Target, a putative ovule protein from Solanum chacoense: MIKSCETRDDAVFVMGFVREMRCRFKVDVWGYNKLLMCLSRFVMIDDMKCVYDEMLSDMIKPDIYTFNTMINAYCKFDNVVEAEFYLSKILQAGLNPDTHTFTLFGAL

Starting binder, an 83-residue minibinder: MSKKEKYKELARENPREFFEVIKEEIKEIIEEKGLSEEKKKEYDKFIDEIEDKLLKIEDEKRKRSLIDIVVDFLVRNMKNIPK

The two are predicted to dock like this:
């Protein structure tokens, strides 16, 4: 079962913990995706962008799950321009948008 | 039962024991990688600080949920200690 944060304060706790982890361990794509999902639940867009940049800085390649999580958050935030930006990142990464990706845009 | 599942079960039953076990595992990994005693102390302190923050949480449901998340991260990444 995927564990999700119960409150916004929990998401902040997890974010701080992961930042301490990345100083001492190489956090993998799964870890970054879990953190992004926790932040997305509370639509913490600015923090999600920072985490995405940290992921790239650590040389961890975003995957389709990463991009869909970002897209979903920006769709909830009603920012279609940024959601489309992450869709283009899927194509630039040589990945294929999936049915879930198109469903997110369809809901707009 | 996988080693990862055994760690998760231990953490659910006895979080304090889990954090002691994980510190010993990390020390062994640091020794295997030829890293310093200062690294061992750094990682010990990190684990102790996280445990302290978690166990001070008064809401049992929140505490359990956060422990589960921390355990998942530690168990998954503990062997990925850089140079």
């Amino acid at each position: 079962m995927i564990k999700s944060c119960e409150t916004r304060d929990d998401a902040v706790f997890v974010m701080g913990f992961v930042r301490e982890m990345r100083c001492r361990f190489k956090v993998d794509v799964w870890g970054y995706n879990k953190l992004l999902m926790c932040l997305s639940r509370f639509v913490m867009i600015d923090d999600m962008k920072c985490v995405y940049d940290e992921m790239l800085s650590d040389m961890i390649k975003p995957d389709i799950y990463t991009f869909n999580t970002m897209i979903n958050a920006y769709c909830k935030f009603d920012n279609v321009v940024e959601a489309e930006f992450y869709l283009s990142k899927i194509l630039q990464a040589g990945l294929n948008p999936d049915t879930h990706t198109f469903t997110l845009f369809g809901a707009l | 039962m996988s080693k990862k599942e055994k760690y998760k079960e231990l953490a659910r039953e006895n979080p304090r024991e889990f954090f002691e076990v994980i510190k010993e595992e990390i020390k062994e990994i640091i020794e295997e990688k030829g890293l310093s005693e200062e690294k061992k102390k750094e990682y010990d302190k990190f684990i102790d600080e996280i445990e302290d923050k978690l166990l001070k949480i008064e809401d049992e449901k929140r505490k359990r949920s956060l422990i589960d998340i921390v355990v998942d991260f530690l168990v998954r990444n503990m062997k990925n200690i850089p140079k």

The site on the target was largely helical, with a hydrophobic face formed by Phe13, Val14, Phe17, Val18, Met21 and Trp30 and extended by Phe25 and Val27 in a loop. Around it lay acidic Glu6, Asp10, Glu20 and Asp28 and basic Arg24, Lys26 and Lys34. The binder met this surface mainly with its third and fourth helices and its tail. All structures and effects on binding described here were computed, not measured. Mutated positions always belong to the binder, and the partners named for them to the target.

## Round 1: I26M and F46I

Binder Ile26 rested on the target's Phe25, while Phe46 spanned Phe17, Glu20, Met21, Arg24 and Phe25. The variant was predicted to perform far worse than the starting design. Met26 still reached Phe25, but Ile46 retained only Met21 and Arg24. The smaller, branched side chain probably could not cover the patch that the ring had filled.

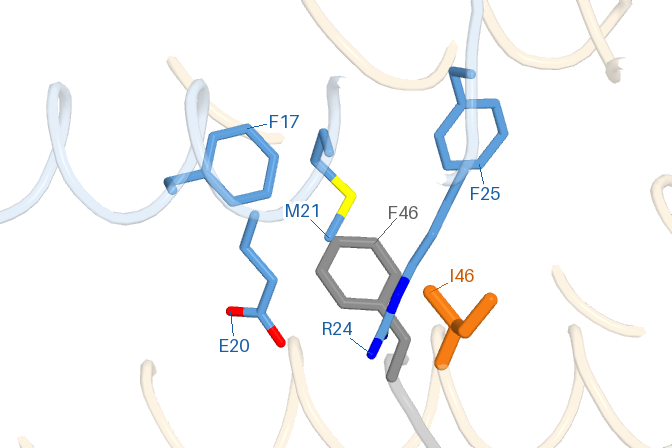
F46I beside target Phe17, Glu20, Met21, Arg24 and Phe25, with the old side chain gray, the new one orange and target residues blue. Dashes in these pictures mark polar contacts in a single prediction; the text counts only contacts that most of the models share.

## Round 2: I50Q and D72E

Binder Ile50 lay against the target's Phe17, and Asp72 against Trp30. With both mutations in, predicted affinity rose, and the variant became the running best. Gln50 kept Phe17 and added a hydrogen bond to Glu20, which also gained a salt bridge from binder Lys53. Glu72 stayed on Trp30. Glutamine plausibly suited a boundary between ring and charge, though neither mutation was tested alone.

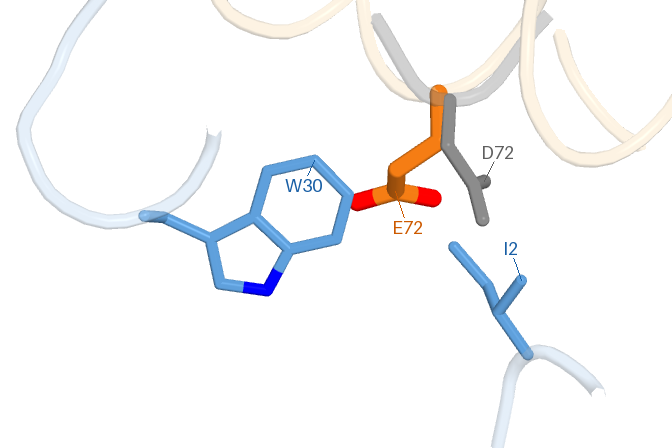
D72E with target Ile2 and Trp30.

## Round 3: K53N and V70F

Binder Lys53 touched the target's Phe13 and paired with Glu20, and Val70 touched Phe17. Compared with the running best, the variant showed a loss of predicted affinity. Asn53 and Phe70 kept their aromatic partners, but the salt bridge disappeared and binder Gln50 lost both Phe17 and Glu20. The short, neutral asparagine may have cost the binder its hold on this edge, or the new ring may have displaced Gln50.

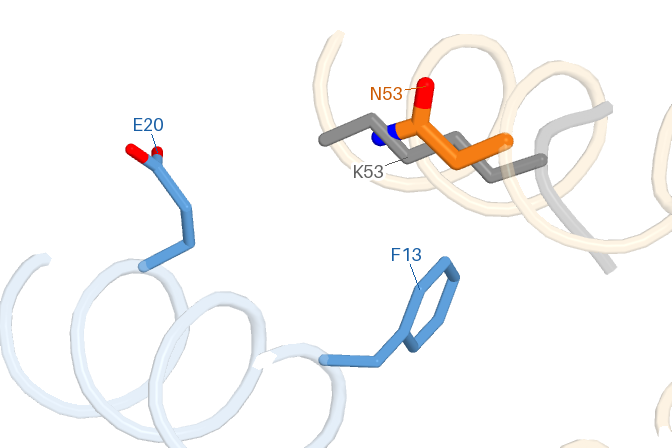
K53N with target Phe13 and Glu20.

## Round 4: R76I and N80F

Binder Arg76 formed a salt bridge with the target's Asp28 and leaned on Trp30, while Asn80 hydrogen-bonded to the backbone of Lys26. Modelled affinity worsened. Ile76 kept only Trp30, and Phe80 kept the bond between backbones but lost a second one to Lys26. Both hydrophobic replacements probably left polar groups on the target without partners.

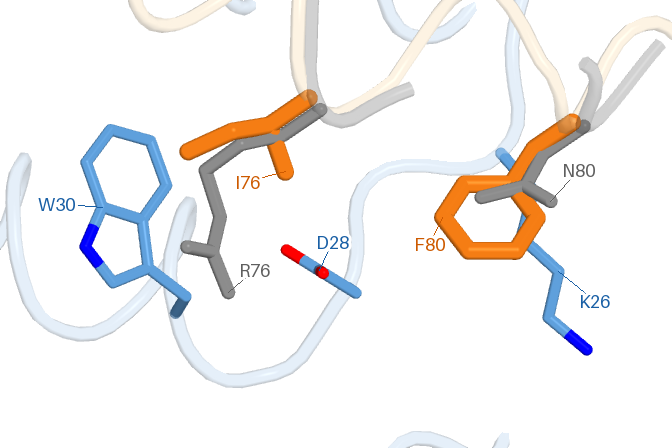
N80F and R76I with target Lys26, Asp28 and Trp30.

## Round 5: R62Q and R76L

Each binder arginine held a target aspartate: Arg62 paired with Asp10, and Arg76 with Asp28. The prediction was that this variant may well bind less tightly than the running best. Gln62 still hydrogen-bonded to Asp10, whereas Leu76 only grazed Asp28, and Trp30 lost its contacts with binder positions 72, 73 and 76. The loosening around Trp30 and Asp28 seemed the likelier cause.

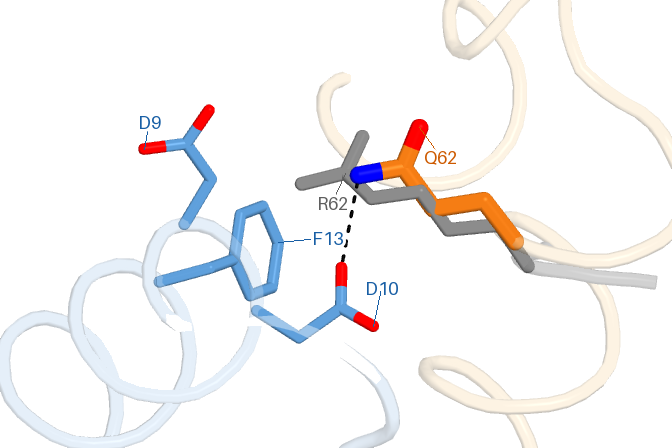
R62Q with target Asp9, Asp10 and Phe13.

## Round 6: Q50T and I81P

Binder Gln50 bridged the target's Phe17 and Glu20, and Ile81 in the tail lay on Phe25. The mutations were expected to render the binder less potent at binding. Thr50 kept Phe17 but not Glu20, which also lost binder Lys53, and Pro81 merely brushed Arg24 and Phe25. Shorter reach at either position could have explained the decline.

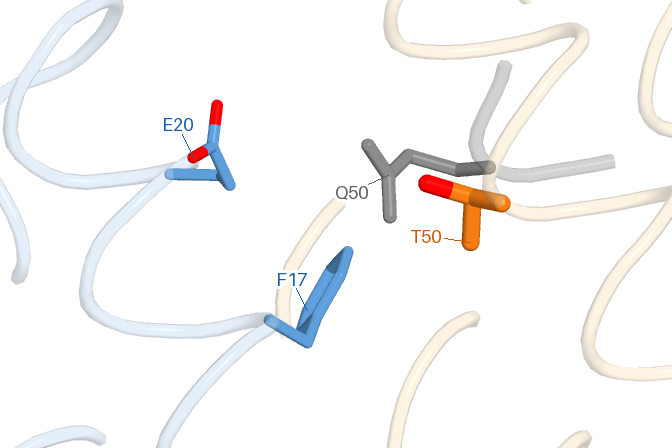
Q50T with target Phe17 and Glu20.

## Round 7: E42F and E72R

Binder Glu42 formed a salt bridge with the target's Arg24, and Glu72 rested on Trp30. Against the target, the variant was predicted to perform far worse than the running best. Phe42 lay against Arg24 without answering its charge, and Arg72 scarcely reached Trp30. Removing two acids and adding a base probably suited this part of the site poorly, with Lys34 also on the target's surface.

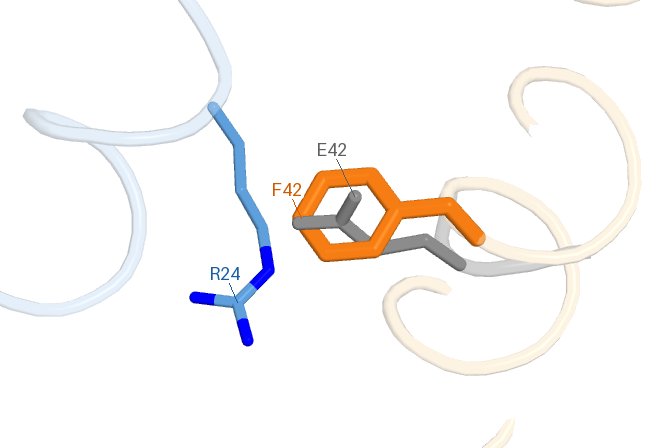
E42F with target Arg24.

## Round 8: Y43V and N80E

Binder Tyr43 covered the target's Arg24 and Phe25 and hydrogen-bonded to the Arg24 backbone, while Asn80 held Lys26. When these mutations went in, computed affinity fell. Val43 kept only a glancing contact with Phe25, and Glu80 lost one hydrogen bond to Lys26 without forming a salt bridge. Valine, lacking both ring and hydroxyl, seemed the greater liability.

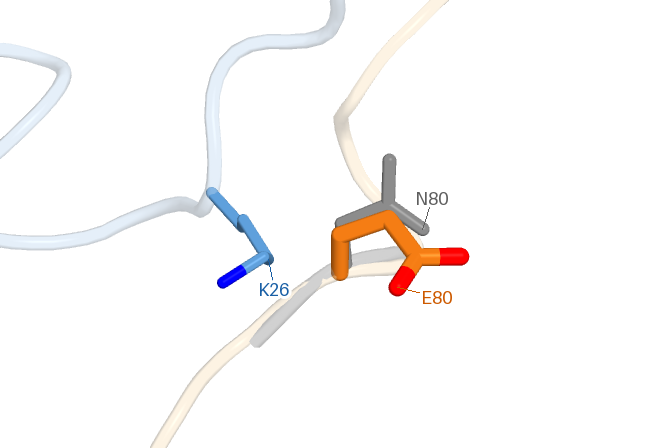
N80E with target Lys26.

## Round 9: I67Y and E72D

Binder Ile67 had no lasting contact with the target, and Glu72 touched Trp30. The variant showed essentially no change in predicted affinity, and the running best was retained. Tyr67 found no steady partner either, and Asp72 still reached Trp30. Either acid apparently served at position 72, which suggested that the gain in round 2 owed more to Gln50.

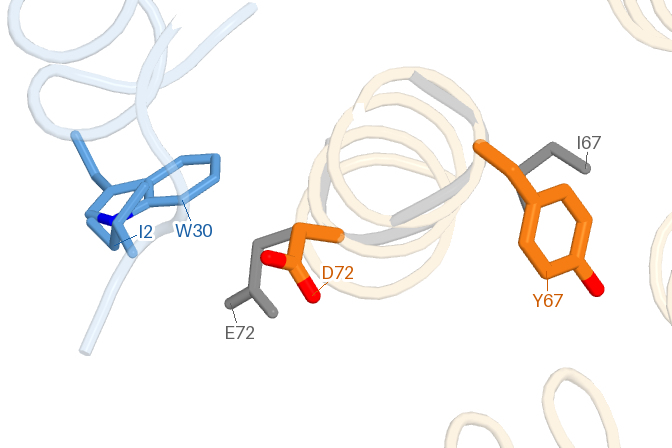
E72D and I67Y with target Ile2 and Trp30.

## Round 10: E72Q and R76Q

Binder Glu72 and Arg76 both touched the target's Trp30, and Arg76 also paired with Asp28. Modelled affinity was maintained, so neither mutation was adopted. Both glutamines stayed on Trp30, and Gln76 replaced the salt bridge with a hydrogen bond to Asp28. Unlike isoleucine or leucine, glutamine could still satisfy the carboxylate, so a polar partner appeared to matter more here than a charge.

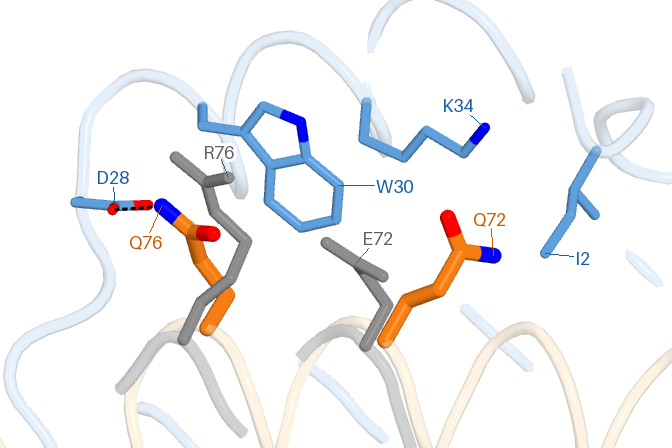
R76Q and E72Q with target Ile2, Asp28, Trp30 and Lys34.

## Round 11: F46I and L66V

Binder Phe46 covered the patch around the target's Met21, and Leu66 touched Asp10 and Phe13. By prediction, this variant may well bind far less tightly than the running best. Val66 kept both partners, but Ile46 retained only Glu20, which lost its bonds to binder Gln50 and Lys53. As in round 1, the missing ring was the likeliest cause.

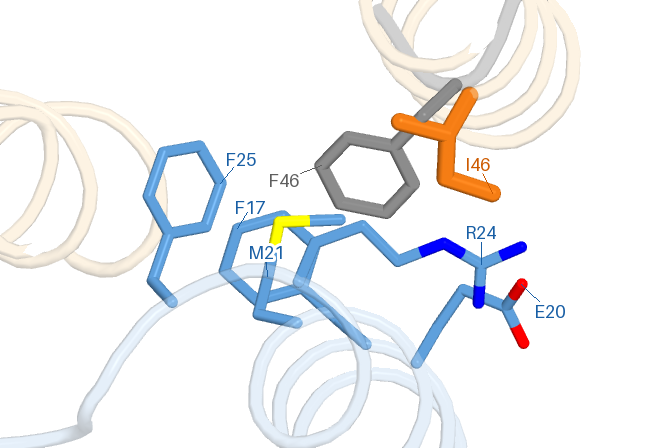
F46I with target Phe17, Glu20, Met21, Arg24 and Phe25.

## Round 12: I26Y and R76L

Binder Ile26 touched the target's Phe25, and Arg76 held Asp28 and Trp30. The pair was expected to make the binder much less potent at binding. Tyr26 stayed on Phe25 and Leu76 on Trp30, but the Asp28 salt bridge was gone, as were contacts with Val27. The missing polar partner probably contributed, although the contacts did not explain why the fall exceeded that in round 5.

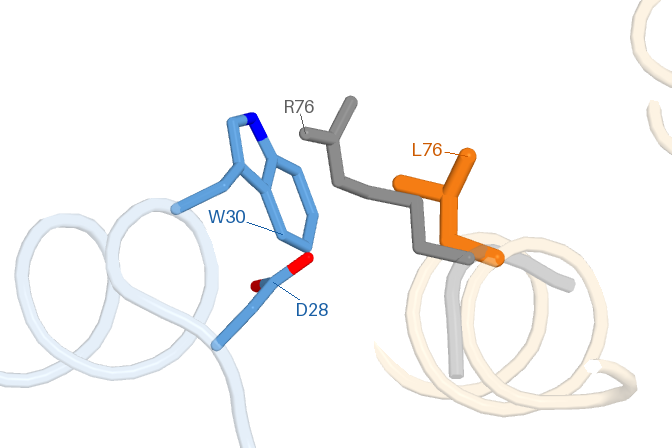
R76L with target Asp28 and Trp30.

## Round 13: F73Y and N80K

Binder Phe73 sat among the target's Phe17, Val18, Met21, Val27, Trp30, Gly31 and Lys34, while Asn80 held Lys26. The variant was predicted to perform on par with the running best and was not kept. Tyr73 traded Val27 for Val14 and hydrogen-bonded to the backbones of Gly31 and Leu35. Lys80 lost one bond to Lys26 but paired with Asp28. The new bonds may only have offset the lost contacts and the cost of burying a hydroxyl.

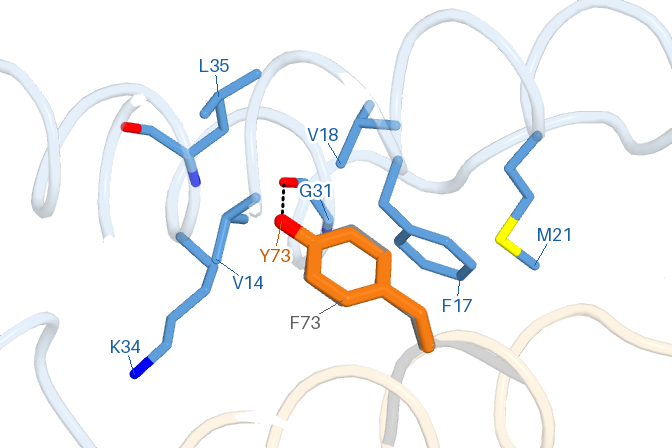
F73Y with target Val14, Phe17, Val18, Met21, Gly31, Lys34 and Leu35.

## Round 14: V70A and F73W

Binder Val70 touched the target's Phe17, and Phe73 filled the pocket beside it. With these mutations, predicted affinity fell. Ala70 still met Phe17, while Trp73 reached Leu35 but gave up Met21, Trp30 and Lys34. The larger indole probably fitted less well than a single ring, though the smaller alanine could also have contributed.

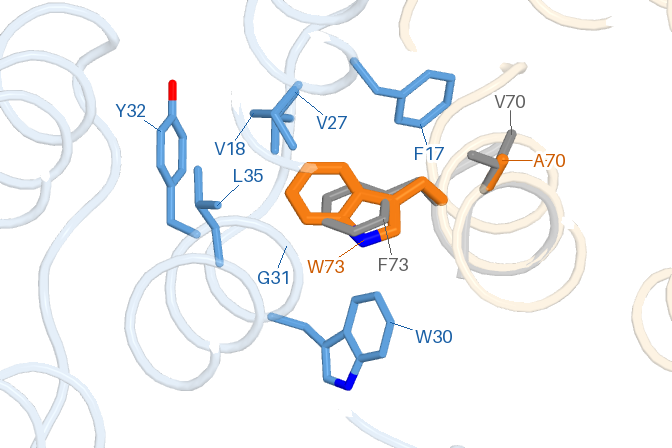
F73W and V70A with target Phe17, Val18, Val27, Trp30, Gly31, Tyr32 and Leu35.

## Round 15: F46V and R76K

Binder Phe46 lay across the target's Met21 and its neighbors, and Arg76 engaged Asp28 and Trp30. The variant showed a large loss of computed affinity. Lys76 preserved both interactions, whereas Val46 touched only Arg24. This pointed again to position 46, where every smaller aliphatic replacement had accompanied a steep predicted decline.

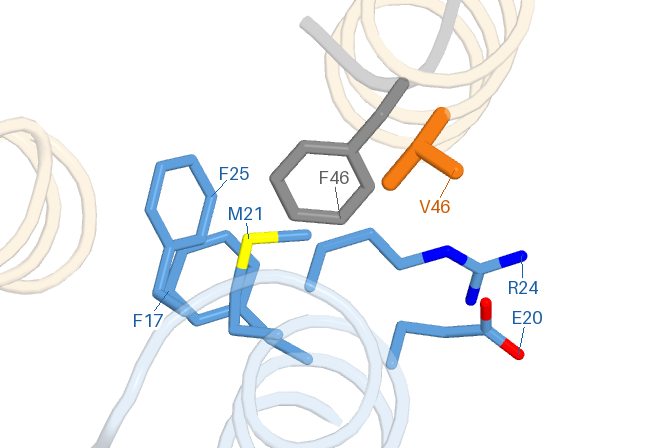
F46V with target Phe17, Glu20, Met21, Arg24 and Phe25.

## Round 16: V70Y and N77Y

Binder Val70 touched the target's Phe17, while Asn77 touched Met21 and Val27 and hydrogen-bonded to the Asp28 backbone. Modelled affinity was maintained, and the running best stood. Tyr70 added Phe13, and Tyr77 spread over Met21, Phe25, Val27, Asp28, Trp30 and Gly31. However, the binder's third helix lost its polar bonds to Glu20 and Arg24, so gains and losses may have cancelled.

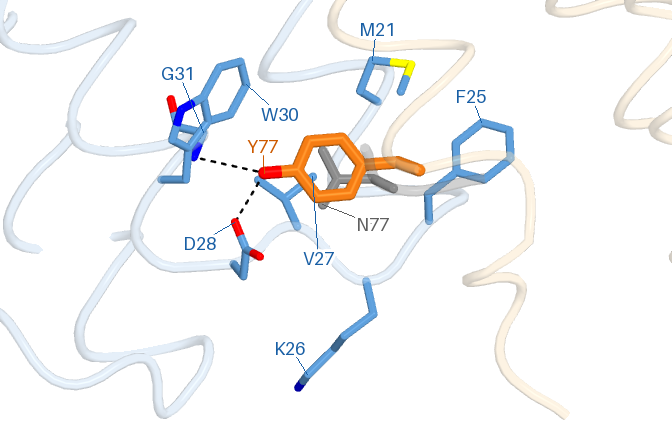
N77Y with target Met21, Phe25, Lys26, Val27, Asp28, Trp30 and Gly31.

## Round 17: E42G and L74K

Binder Glu42 paired with the target's Arg24, and Leu74 lay on Phe17. The prediction was that this variant may well bind far less tightly than the running best. The modelled complex was too uncertain for contacts to be read. On chemical grounds, lysine would have brought a charge onto the hydrophobic face, while glycine would have removed a salt bridge and could have weakened the helix.

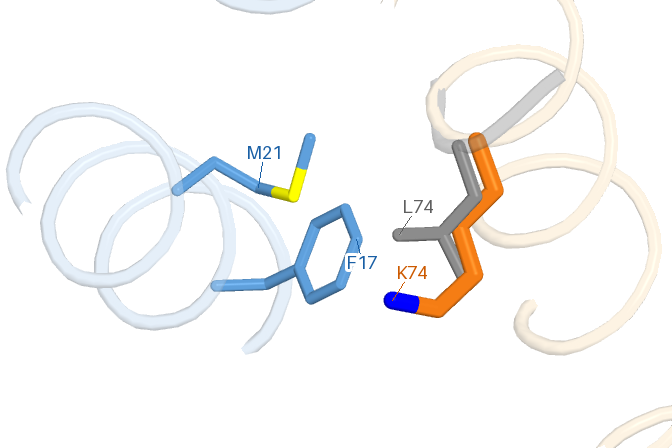
L74K with target Phe17 and Met21.

## Round 18: R62N and I69V

Binder Arg62 formed a salt bridge with the target's Asp10, and Ile69 touched Val14. The mutations were expected to leave the binder about equally potent at binding, and were not carried forward. Asn62 hydrogen-bonded to Asp10, and Val69 kept Val14. This end of the interface apparently tolerated shorter side chains that preserved the same partners.

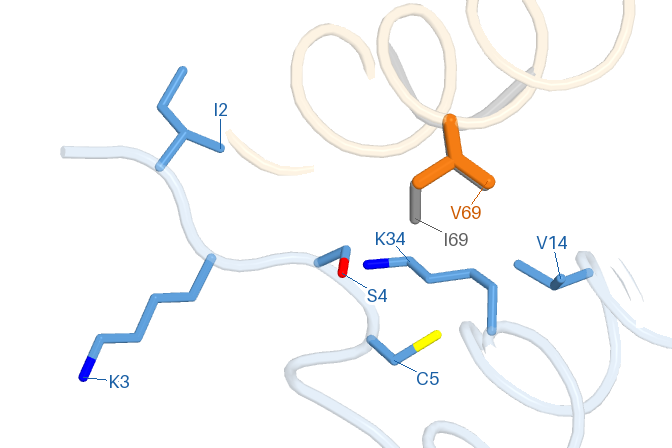
I69V with target Ile2, Lys3, Ser4, Cys5, Val14 and Lys34.

## Round 19: S65R and N77Y

Binder Ser65 barely reached the target's Ser4, and Asn77 touched Met21, Val27 and the Asp28 backbone. The variant was predicted to perform better than the running best and replaced it. Arg65 formed salt bridges with Glu6 and Asp10. Tyr77 made the same broad contacts as in round 16, with hydrogen bonds to Asp28 and the Gly31 backbone. An arginine plausibly suited the acidic patch and a tyrosine the mixed surface by the loop, but neither was tested alone.

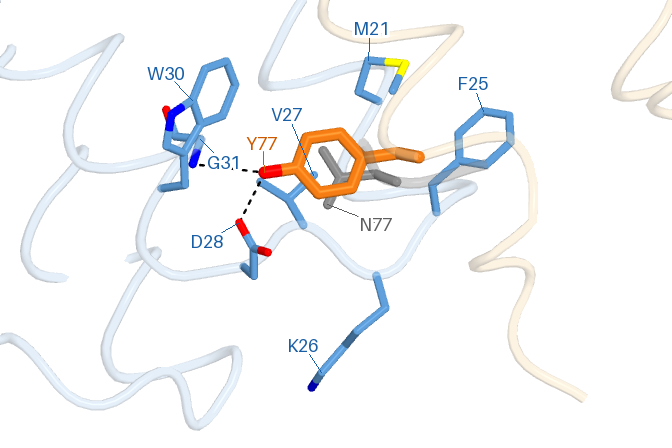
N77Y with target Met21, Phe25, Lys26, Val27, Asp28, Trp30 and Gly31.

## What the predictions favored

The best design overall came from round 19 and carried I50Q, S65R, D72E and N77Y. It was predicted to bind better than the starting design, with a confidently modelled interface.

Final binder: MSKKEKYKELARENPREFFEVIKEEIKEIIEEKGLSEEKKKEYDKFIDEQEDKLLKIEDEKRKRRLIDIVVEFLVRYMKNIPK

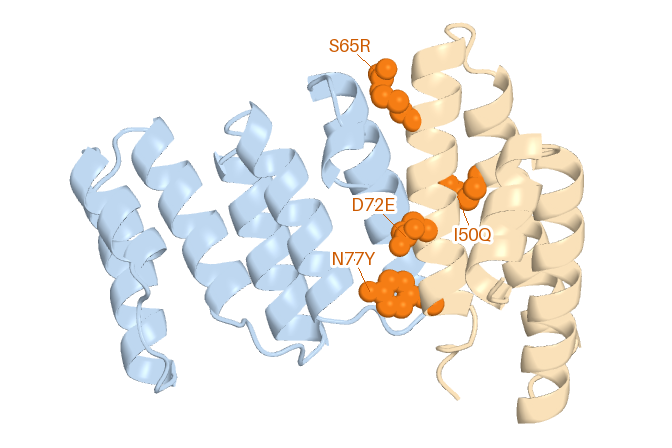
The final complex, with the target pale blue, the binder pale orange and the side chains changed from the start as orange spheres.

Although mutations always came in pairs, the predictions favored an aromatic core. In the binder, this meant phenylalanine at 46 over the target's Met21, phenylalanine or tyrosine at 73 beside Phe17 and Val18, and tyrosine at 43 on Arg24 and Phe25. Leucine at 74 and isoleucine at 26 and 81 completed the hydrophobic cover, and tyrosine at 77 extended it.

Around the core, they favored matched polar partners: an acid at binder position 42 for the target's Arg24, arginine at 65 for Glu6 and Asp10, a hydrogen-bond donor at 62 for Asp10, and arginine or glutamine at 76 for Asp28. Glutamine at 50 and lysine at 53 were also favored, although their bonds to Glu20 were absent from the final model.

The changes to avoid were those that accompanied predicted losses: small aliphatic residues at binder positions 43 and 46, tryptophan at 73, hydrophobic residues at 76, positive charge at 72 or 74, and removal of the acid at 42.